# A nanobody against bacterial holo-[acyl-carrier-protein] synthase

Our target was bacterial holo-[acyl-carrier-protein] synthase, with this sequence: MITGIGVDIIQLRRIKNAIERWQERFISRVYTQGEINYCRRQKMEFIHFAARFAAKEATMKALGRRVGWENIEIINDERGKPSIKLSDGVRGVAMEQQAEKIFLSLSHDGAYAIAQVVTTK

Our starting binder was this nanobody: EVQLVESGGGLVQPGGSLRLSCAASDYTLSNAVVGWYRQAPGKGREFVAAITSSGRTYYADSVKGRFTISRDNSKNTVYLQMNSLRAEDTAVYYCAAALRSETLQLYWGQGTQVTVSS

Predicted structure:
Amino acid sequence: MITGIGVDIIQLRRIKNAIERWQERFISRVYTQGEINYCRRQKMEFIHFAARFAAKEATMKALGRRVGWENIEIINDERGKPSIKLSDGVRGVAMEQQAEKIFLSLSHDGAYAIAQVVTTK
Amino acid sequence: EVQLVESGGGLVQPGGSLRLSCAASDYTLSNAVVGWYRQAPGKGREFVAAITSSGRTYYADSVKGRFTISRDNSKNTVYLQMNSLRAEDTAVYYCAAALRSETLQLYWGQGTQVTVSS
């Protein structure tokens, strides 16, 4: 049973401009160190930063709650498959909603990145 | 294999109190988010309360002010203090734990009966 759905789309340019304008202040506020390390190893780093930003927004929408950005971490397995790691407090919110599973899909095309999050029982 | 065991259920008169316990063997709960759910006959399972590893608490509106969730990490145990019990609180109470940050997977106990009868 689906308990929540969230989607977010973001322009890559918006993320690129925020990083260029605010540098480490933006990056450290939004992303975990693990995410920063992963994104900077990629050939097209701004795509990966934008996708993670969209994933965090989509997660908050699926849960219906605003939480701190670093409380939602996107991680990748050895094959590059993304998934979501949640902080202690966000897991508490999920438990309150009886969300037992969380699923993430990421895509990008041209100037945009999109993320969709579904939570289920 | 994670095993959660609830205890402390029983029969109580309206207005009375009970304290439920949830203990784990084979796993340390100190980093887990642990909660209580309940299910009355013929009803769906509903959220009651949760406590995070840092001590933040969440309560269903129907139990706020009457129930208190707490943890004692030295005993690897989470408690639900239930005060001012009502007939509507009659249910099987289940302990559930979210053990890992990479998944929301809940691990469930077998439940303990709470009966509030006038």
């Amino acid at each position: 049973m689906i308990t929540g759905i969230g989607v977010d789309i973001i322009q890559l340019r918006r993320i690129k401009n925020a990083i260029e304008r605010w540098q480490e202040r933006f990056i450290s506020r939004v992303y975990t160190q693990g995410e920063i390390n992963y994104c900077r190893r990629q050939k097209m780093e701004f795509i990966h930063f934008a996708a993670r930003f969209a994933a965090k927004e989509a997660t908050m929408k699926a849960l219906g709650r605003r939480v701190g950005w670093e409380n939602i971490e996107i991680i990748n397995d050895e094959r590059g498959k993304p998934s979501i790691k949640l902080s202690d407090g966000v897991r508490g919110v999920a438990m309150e909603q009886q969300a037992e599973k969380i699923f993430l899909s990421l895509s990008h095309d041209g100037a945009y990145a999109i993320a969709q999050v579904v939570t289920t029982k | 294999e994670v095993q959660l065991v609830e205890s402390g259920g029983g029969l109580v008169q309206p207005g009375g109190s009970l304290r439920l316990s949830c203990a784990a063997s084979d796993y340390t709960l100190s980093n887990a988010v642990v909660g209580w759910y309940r299910q009355a006959p013929g009803k769906g399972r509903e959220f009651v309360a949760a406590i995070t590893s840092s001590g933040r608490t969440y309560y269903a509106d129907s139990v706020k002010g009457r129930f208190t969730i707490s943890r004692d990490n030295s005993k690897n145990t989470v408690y639900l203090q239930m005060n001012s019990l009502r007939a509507e609180d009659t249910a099987v109470y289940y302990c559930a734990a979210a053990l890992r940050s990479e998944t929301l997977q809940l691990y469930w106990g077998q439940g303990t009966q709470v009966t509030v009868s006038s």

The site comprised a helical stretch of the target from Asp88 to Glu96, the loop after it, and nearby strands carrying Ile75, Ser83 to Leu86, and Glu100 to Ile102. The nanobody's CDR1, CDR2 and framework met the helix and loop, while CDR3 lay along the strands. Residues are numbered sequentially along each chain, without an antibody numbering scheme.

Every structure and every change in binding you will meet here was computed, and none was checked by experiment.

## The loops around Asp88 and Arg91

The first round paired S53A with A98S, and this variant was predicted to be a stronger binder than the starting design. In CDR2, Ala53 gave up the serine's side-chain hydrogen bond to the target's Asp88 but kept the backbone one. In CDR3, Ala98 had only grazed the target's Arg91 and Met95, whereas Ser98 hydrogen-bonded to Arg91.

A hydroxyl is a natural partner for arginine, but this round alone could not divide the credit between the mutations. Both were carried forward in the running best.

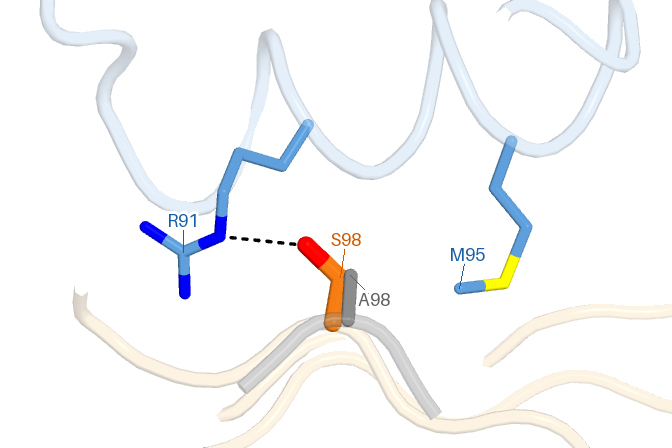
A98S beside the target's Arg91 and Met95, with the old side chain gray, the new one orange and target residues blue. Each close-up shows one of several predicted models, with close polar atoms joined by dashes; the text follows the consensus of the predictions, so the two can differ.

Consider next V33W, in CDR1. Relative to the running best, predicted affinity fell steeply. Val33 had rested against the target's Asp88, Arg91 and Met95, and with tryptophan there the binder could not be placed reliably. The indole was probably too bulky for the space, and valine stayed.

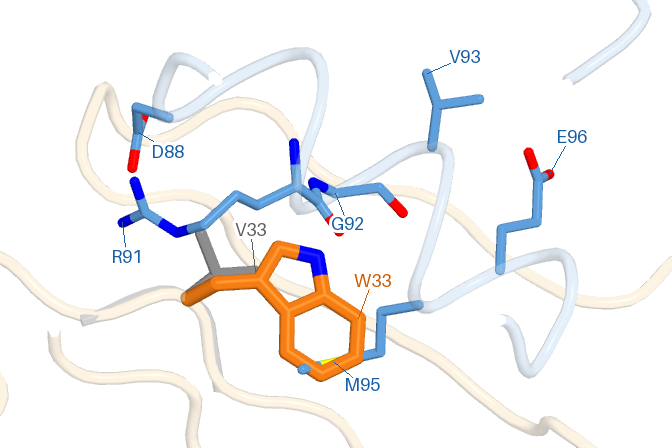
V33W laid onto the earlier design's pose, near the target's Asp88, Arg91 and Met95.

The modeled complex suggested that S101P, in CDR3, left binding about where it was. Serine had only brushed the target's Lys85, while proline packed against it and made a backbone hydrogen bond with the target's Leu86. These added contacts brought no clear benefit, so Ser101 remained.

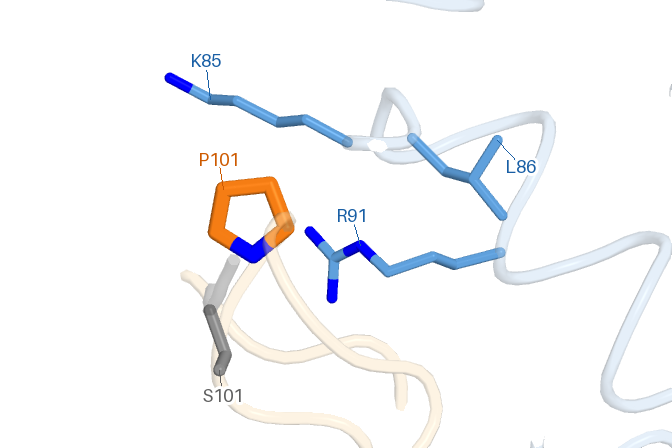
S101P with the target's Lys85, Leu86 and Arg91.

The binder bearing S54G, in CDR2, was predicted to perform much like the running best. Glycine lost the hydroxyl's hydrogen bond to the target's Asp88 and kept the backbone bond. Perhaps the acid already had enough partners, with the binder's Thr52 also bonded to it. The mutation was not adopted.

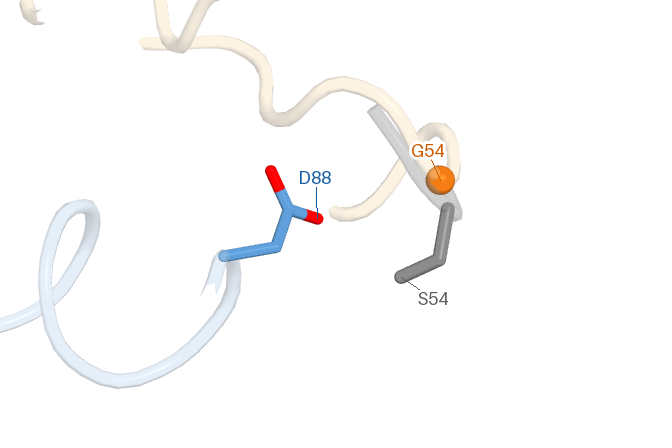
S54G next to the target's Asp88.

## CDR3 between helix and strands

L104F was computed to be highly favorable for binding. In the running best, Leu104 had packed against the target's Glu100, Lys101 and Ile102. Phenylalanine kept those contacts, also reached Leu86, Arg91, Ala94, Met95 and Ala99, and made a backbone hydrogen bond with the target's Ile84. On either side, the binder's Thr103 and Leu106 gained hydrogen bonds to the target's backbone.

Notice how many of the ring's neighbors were nonpolar. It probably filled a hollow between helix and strands more completely than leucine, steadying the loop as it did so. Phe104 joined the running best.

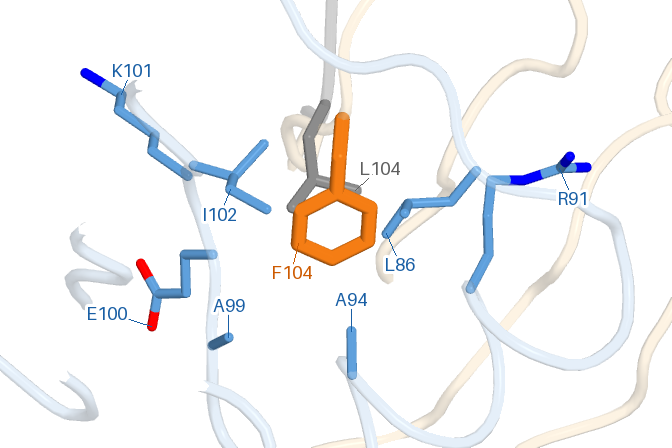
L104F among the target's Leu86, Arg91, Ala94, Ala99, Glu100, Lys101 and Ile102.

When the R100Q variant was assessed, it was predicted to bind about as strongly as the running best. The binder's Arg100 had lain at the fringe of the target's Lys85 and Arg91, and glutamine merely skimmed Arg91. Removing a positive charge near two others apparently achieved little by itself, and arginine stayed.

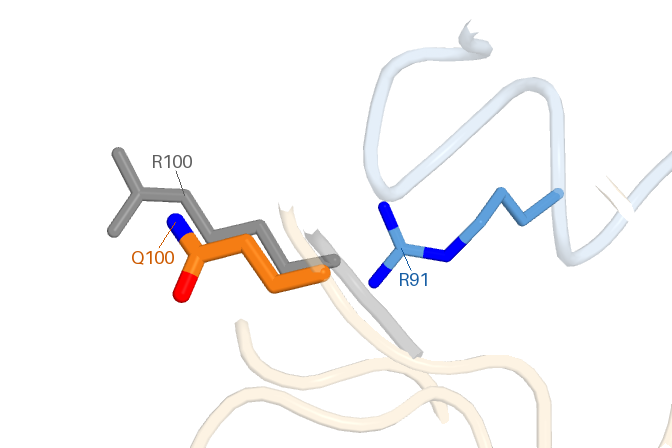
R100Q near the target's Arg91.

## CDR2 along the helix

The variant carrying Y58D and S101D together was predicted to be a far weaker binder than the running best. Tyr58, in CDR2, had hydrogen-bonded to the backbone of the target's Gly89 and lain across Gly92, Val93 and Glu96. Ser101, in CDR3, had only brushed the target's Lys85. Neither aspartate held a lasting contact, the binder shifted, and its Arg45 lost a salt bridge to the target's Glu100.

A short, charged side chain is a poor substitute for a ring lying on a helix, so Y58D was the likelier cause, although the two were not separated. Both were dropped.

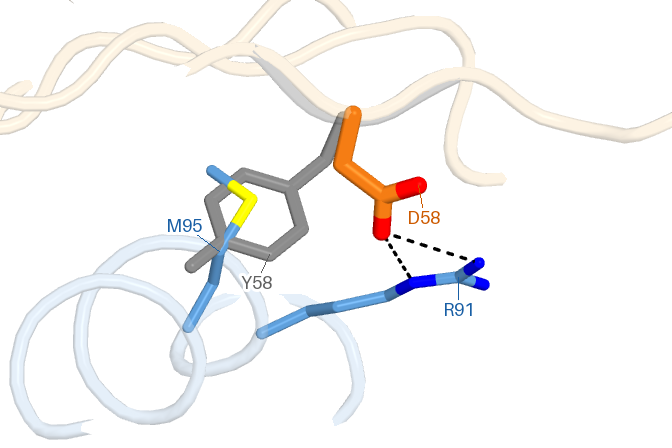
Y58D, with the old binder laid onto the new pose, and the target's Arg91 and Met95.

Now consider the neighboring Y59F. Predicted affinity was neither raised nor lowered appreciably. Tyrosine and phenylalanine each made only glancing contact with the target's Glu96, so the hydroxyl seemed to offer the interface little. The running best stood.

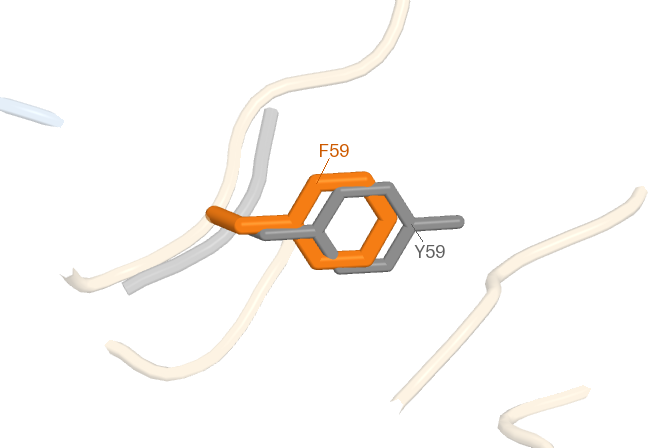
Y59F, with no target residue close enough to be drawn.

The modeled complex suggested that Y59L also left binding essentially unchanged. Leucine made the same faint contact with the target's Glu96. Even the ring appeared dispensable at this peripheral position, and Tyr59 was retained.

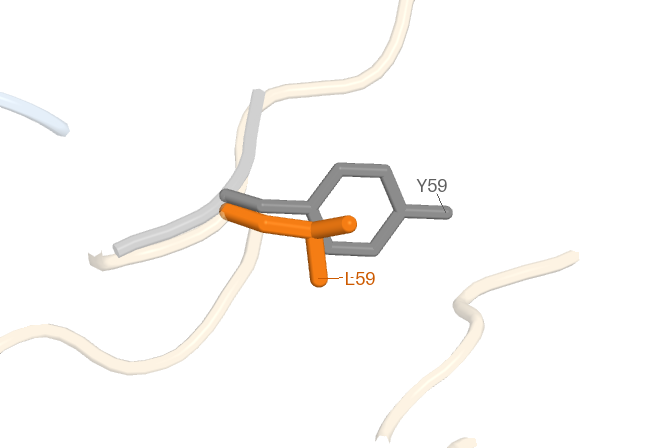
Y59L, with no target residue near enough to appear.

## Facing Arg91

The binder bearing V33D was predicted to underperform the running best by a wide margin. Aspartate still packed against the target's Arg91 and Met95, and even formed a salt bridge with Arg91. But it also placed a negative charge close to the target's Asp88, which valine had simply rested against. The binder's Asn31, Phe47 and Ala53 each lost a backbone hydrogen bond.

Repulsion, together with the cost of burying a charge, probably outweighed the salt bridge, so it pays to look at all of a new charge's neighbors. Val33 stayed.

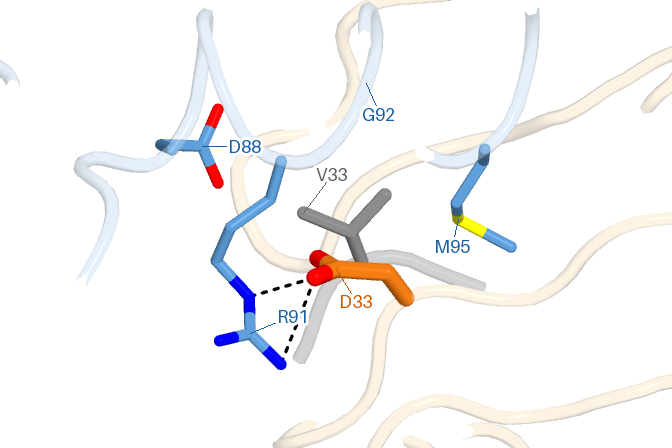
V33D with the target's Asp88, Arg91, Gly92 and Met95.

S98G was computed to be unfavorable for binding. Serine had both hydrogen-bonded to the target's Arg91 and packed against it, whereas glycine offered only a backbone bond. The binder's Phe104 also lost contact with the target's Met95. The missing side chain, and perhaps a floppier CDR3, could explain the decline. Serine was kept.

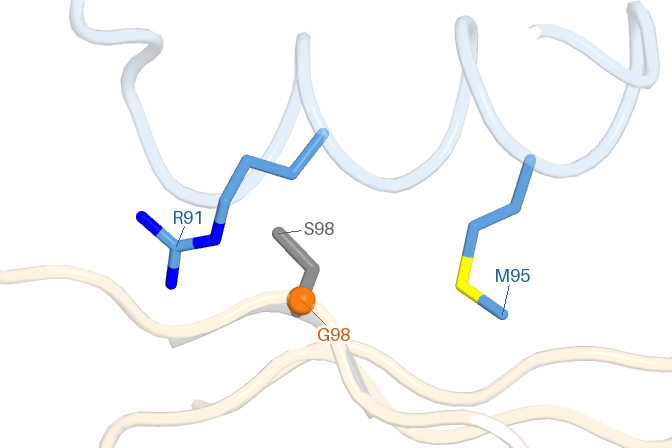
S98G beside the target's Arg91 and Met95.

The R100L variant was predicted to bind the target more strongly than the running best. Where arginine had made only marginal contacts, leucine packed against the target's Asp88 and Arg91. The backbones of the binder's Leu99 and Glu102 gained hydrogen bonds to Arg91, although Asn31 lost its bond to that residue and Tyr37 lost one to the target's Met95.

Recall that glutamine had removed the same charge to no clear effect. The gain therefore probably came from leucine's nonpolar packing, since the long stem of an arginine can serve as a hydrophobic surface. Leu100 was carried forward.

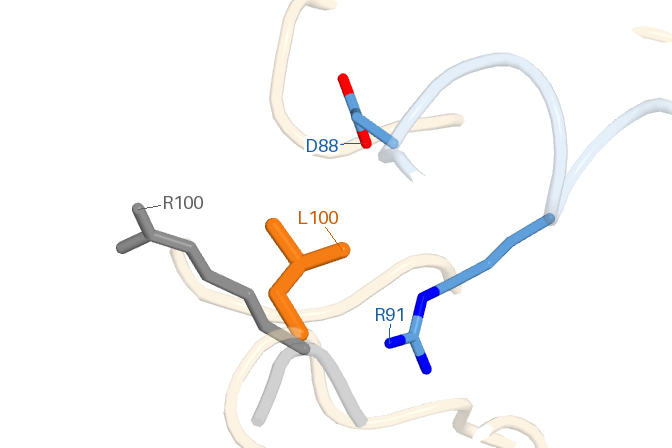
R100L with the target's Asp88 and Arg91.

## The strands around Ile75 and Glu100

The variant combining T103R and L106Q, both in CDR3, was predicted to be a much weaker binder than the running best. Thr103 had packed on the target's Ile75 and Ile84, and Leu106 on its Met95 and Glu100. With both replaced, no dependable binding pose emerged. Longer, more polar side chains may have suited these packing positions poorly, but either mutation could have been responsible. Neither was kept.

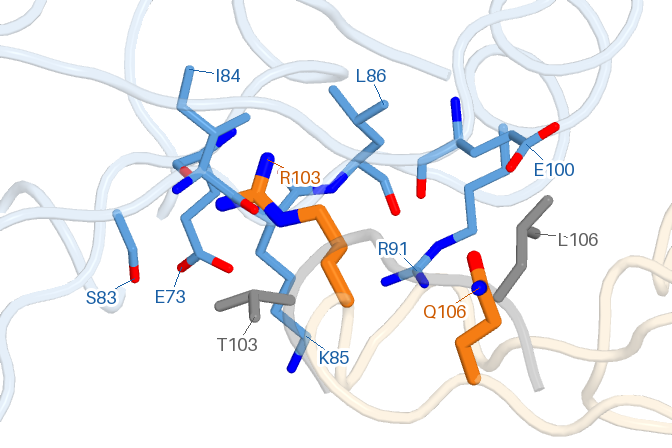
T103R and L106Q laid onto the earlier design's pose, near target residues including Ser83, Ile84, Lys85 and Glu100.

Consider T103P on its own. Relative to the running best, predicted affinity was raised. Threonine had packed on the target's Ile75 and Ile84, and proline packed on Ile75 and Ser83. That small exchange hardly explained the gain. Proline's compact, nonpolar ring may have suited the isoleucine, or it may have stiffened the loop just ahead of the binder's Phe104. Pro103 entered the running best.

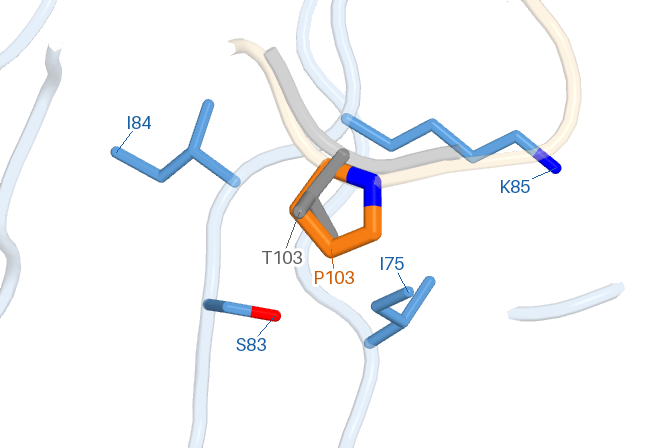
T103P with the target's Ile75, Ser83, Ile84 and Lys85.

## Side chains near Arg91 and Met95

The modeled complex suggested that S98A, a return to the starting residue, loosened binding. The serine's hydrogen bond to the target's Arg91 disappeared, leaving alanine in faint contact with Arg91 and Met95. This round isolated the hydroxyl and supported its value, at least in this later design. Ser98 stayed.

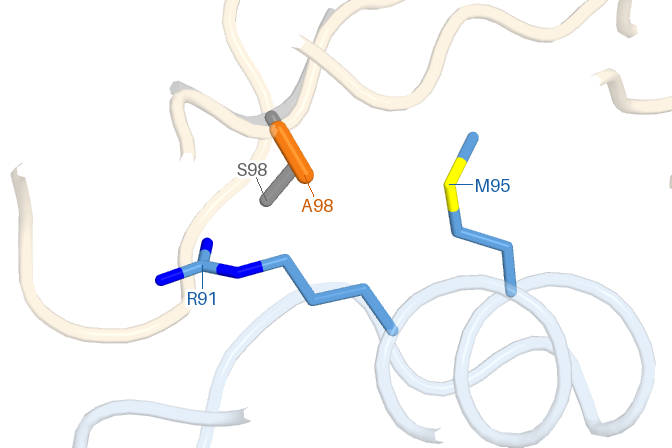
S98A near the target's Arg91 and Met95.

The binder bearing S98G, now tried with Leu100 and Pro103 in place, was predicted to fall far short of the running best. Glycine lost the serine's bond and only grazed the target's Arg91, and the binder's Leu100 lost a backbone bond to the same arginine.

The penalty was larger than before, perhaps because more of CDR3 now depended on Arg91. Alanine and glycine together suggested that serine supplied both a hydrogen bond and some support for the loop, and it was again retained.

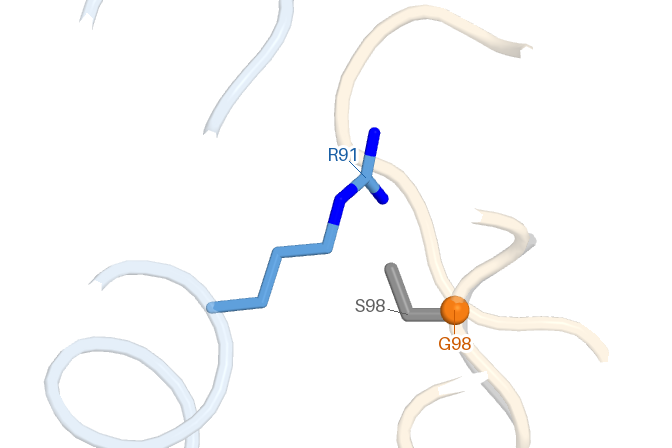
S98G next to the target's Arg91.

V33A was computed to be roughly neutral for binding. Alanine kept valine's contact with the target's Met95 but no longer reached Asp88 or Arg91. Around Met95, the binder's Ala50 gained contact while Tyr37 and Phe104 lost it. Set beside tryptophan and aspartate, this suggested that being small and uncharged mattered more here than valine's particular contacts. Valine remained.

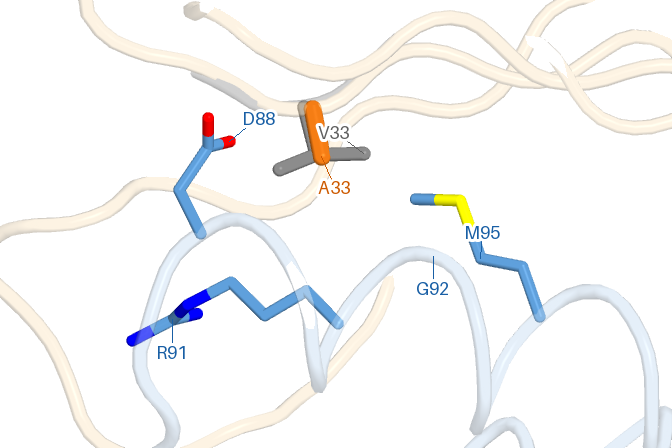
V33A with the target's Asp88, Arg91, Gly92 and Met95.

The A50K variant, in CDR2, was predicted to bind far less strongly than the running best. Ala50 had sat just within reach of the target's Met95, and with lysine there the binder found no trustworthy placement. A long, charged side chain probably had no room against the helix, so light contact need not mean free space. Alanine was kept.

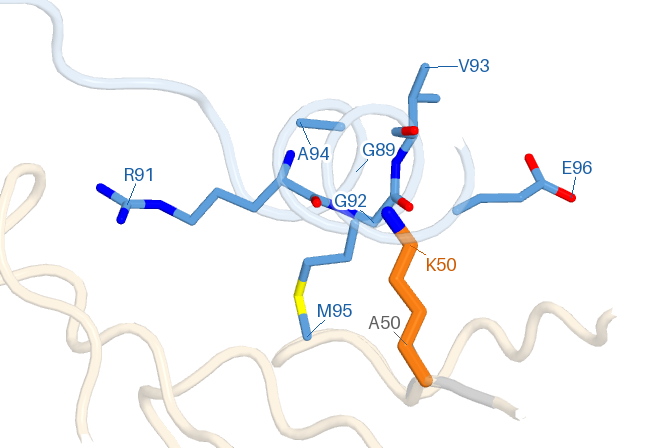
A50K laid onto the earlier design's pose, facing target helix residues including Gly92, Met95 and Glu96.

## What the predictions favor

The best design overall carried S53A, A98S, R100L, T103P and L104F. It was predicted to bind far better than the starting nanobody, and its interface was modeled with confidence.

Here is its sequence: EVQLVESGGGLVQPGGSLRLSCAASDYTLSNAVVGWYRQAPGKGREFVAAITASGRTYYADSVKGRFTISRDNSKNTVYLQMNSLRAEDTAVYYCAASLLSEPFQLYWGQGTQVTVSS

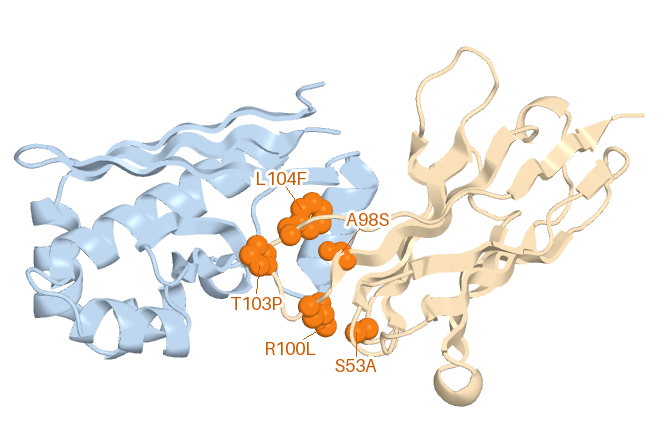
The whole final complex, with the target pale blue, the binder pale orange and the side chains that differ from the start as orange spheres.

So what does this target want? Above all, the predictions favored an aromatic ring at binder position 104, filling the space between the target's helix and strands. They favored a compact proline at 103 against the target's Ile75. Around the target's Arg91, they favored a serine hydroxyl at binder position 98 and a nonpolar leucine at 100, accompanied by hydrogen bonds from the CDR3 backbone.

The modeled interface also rested on the binder's Tyr58 along the helix, its Tyr37, Phe47 and Leu106 against Met95, its Arg45 paired with Glu100, and CDR2 hydrogen bonds to Asp88. Tyr58 and Leu106 seemed worth preserving, though each was changed only as part of a pair. The substitutions tried at binder positions 54 and 59, and proline at 101, made little predicted difference.

Where the binder closely faced the helix, at positions 33 and 50, the predictions favored small, uncharged side chains. They argued against bulk or charge there, including an acid beside the target's Asp88 even when it gained a salt bridge, and against giving up the hydroxyl at binder position 98.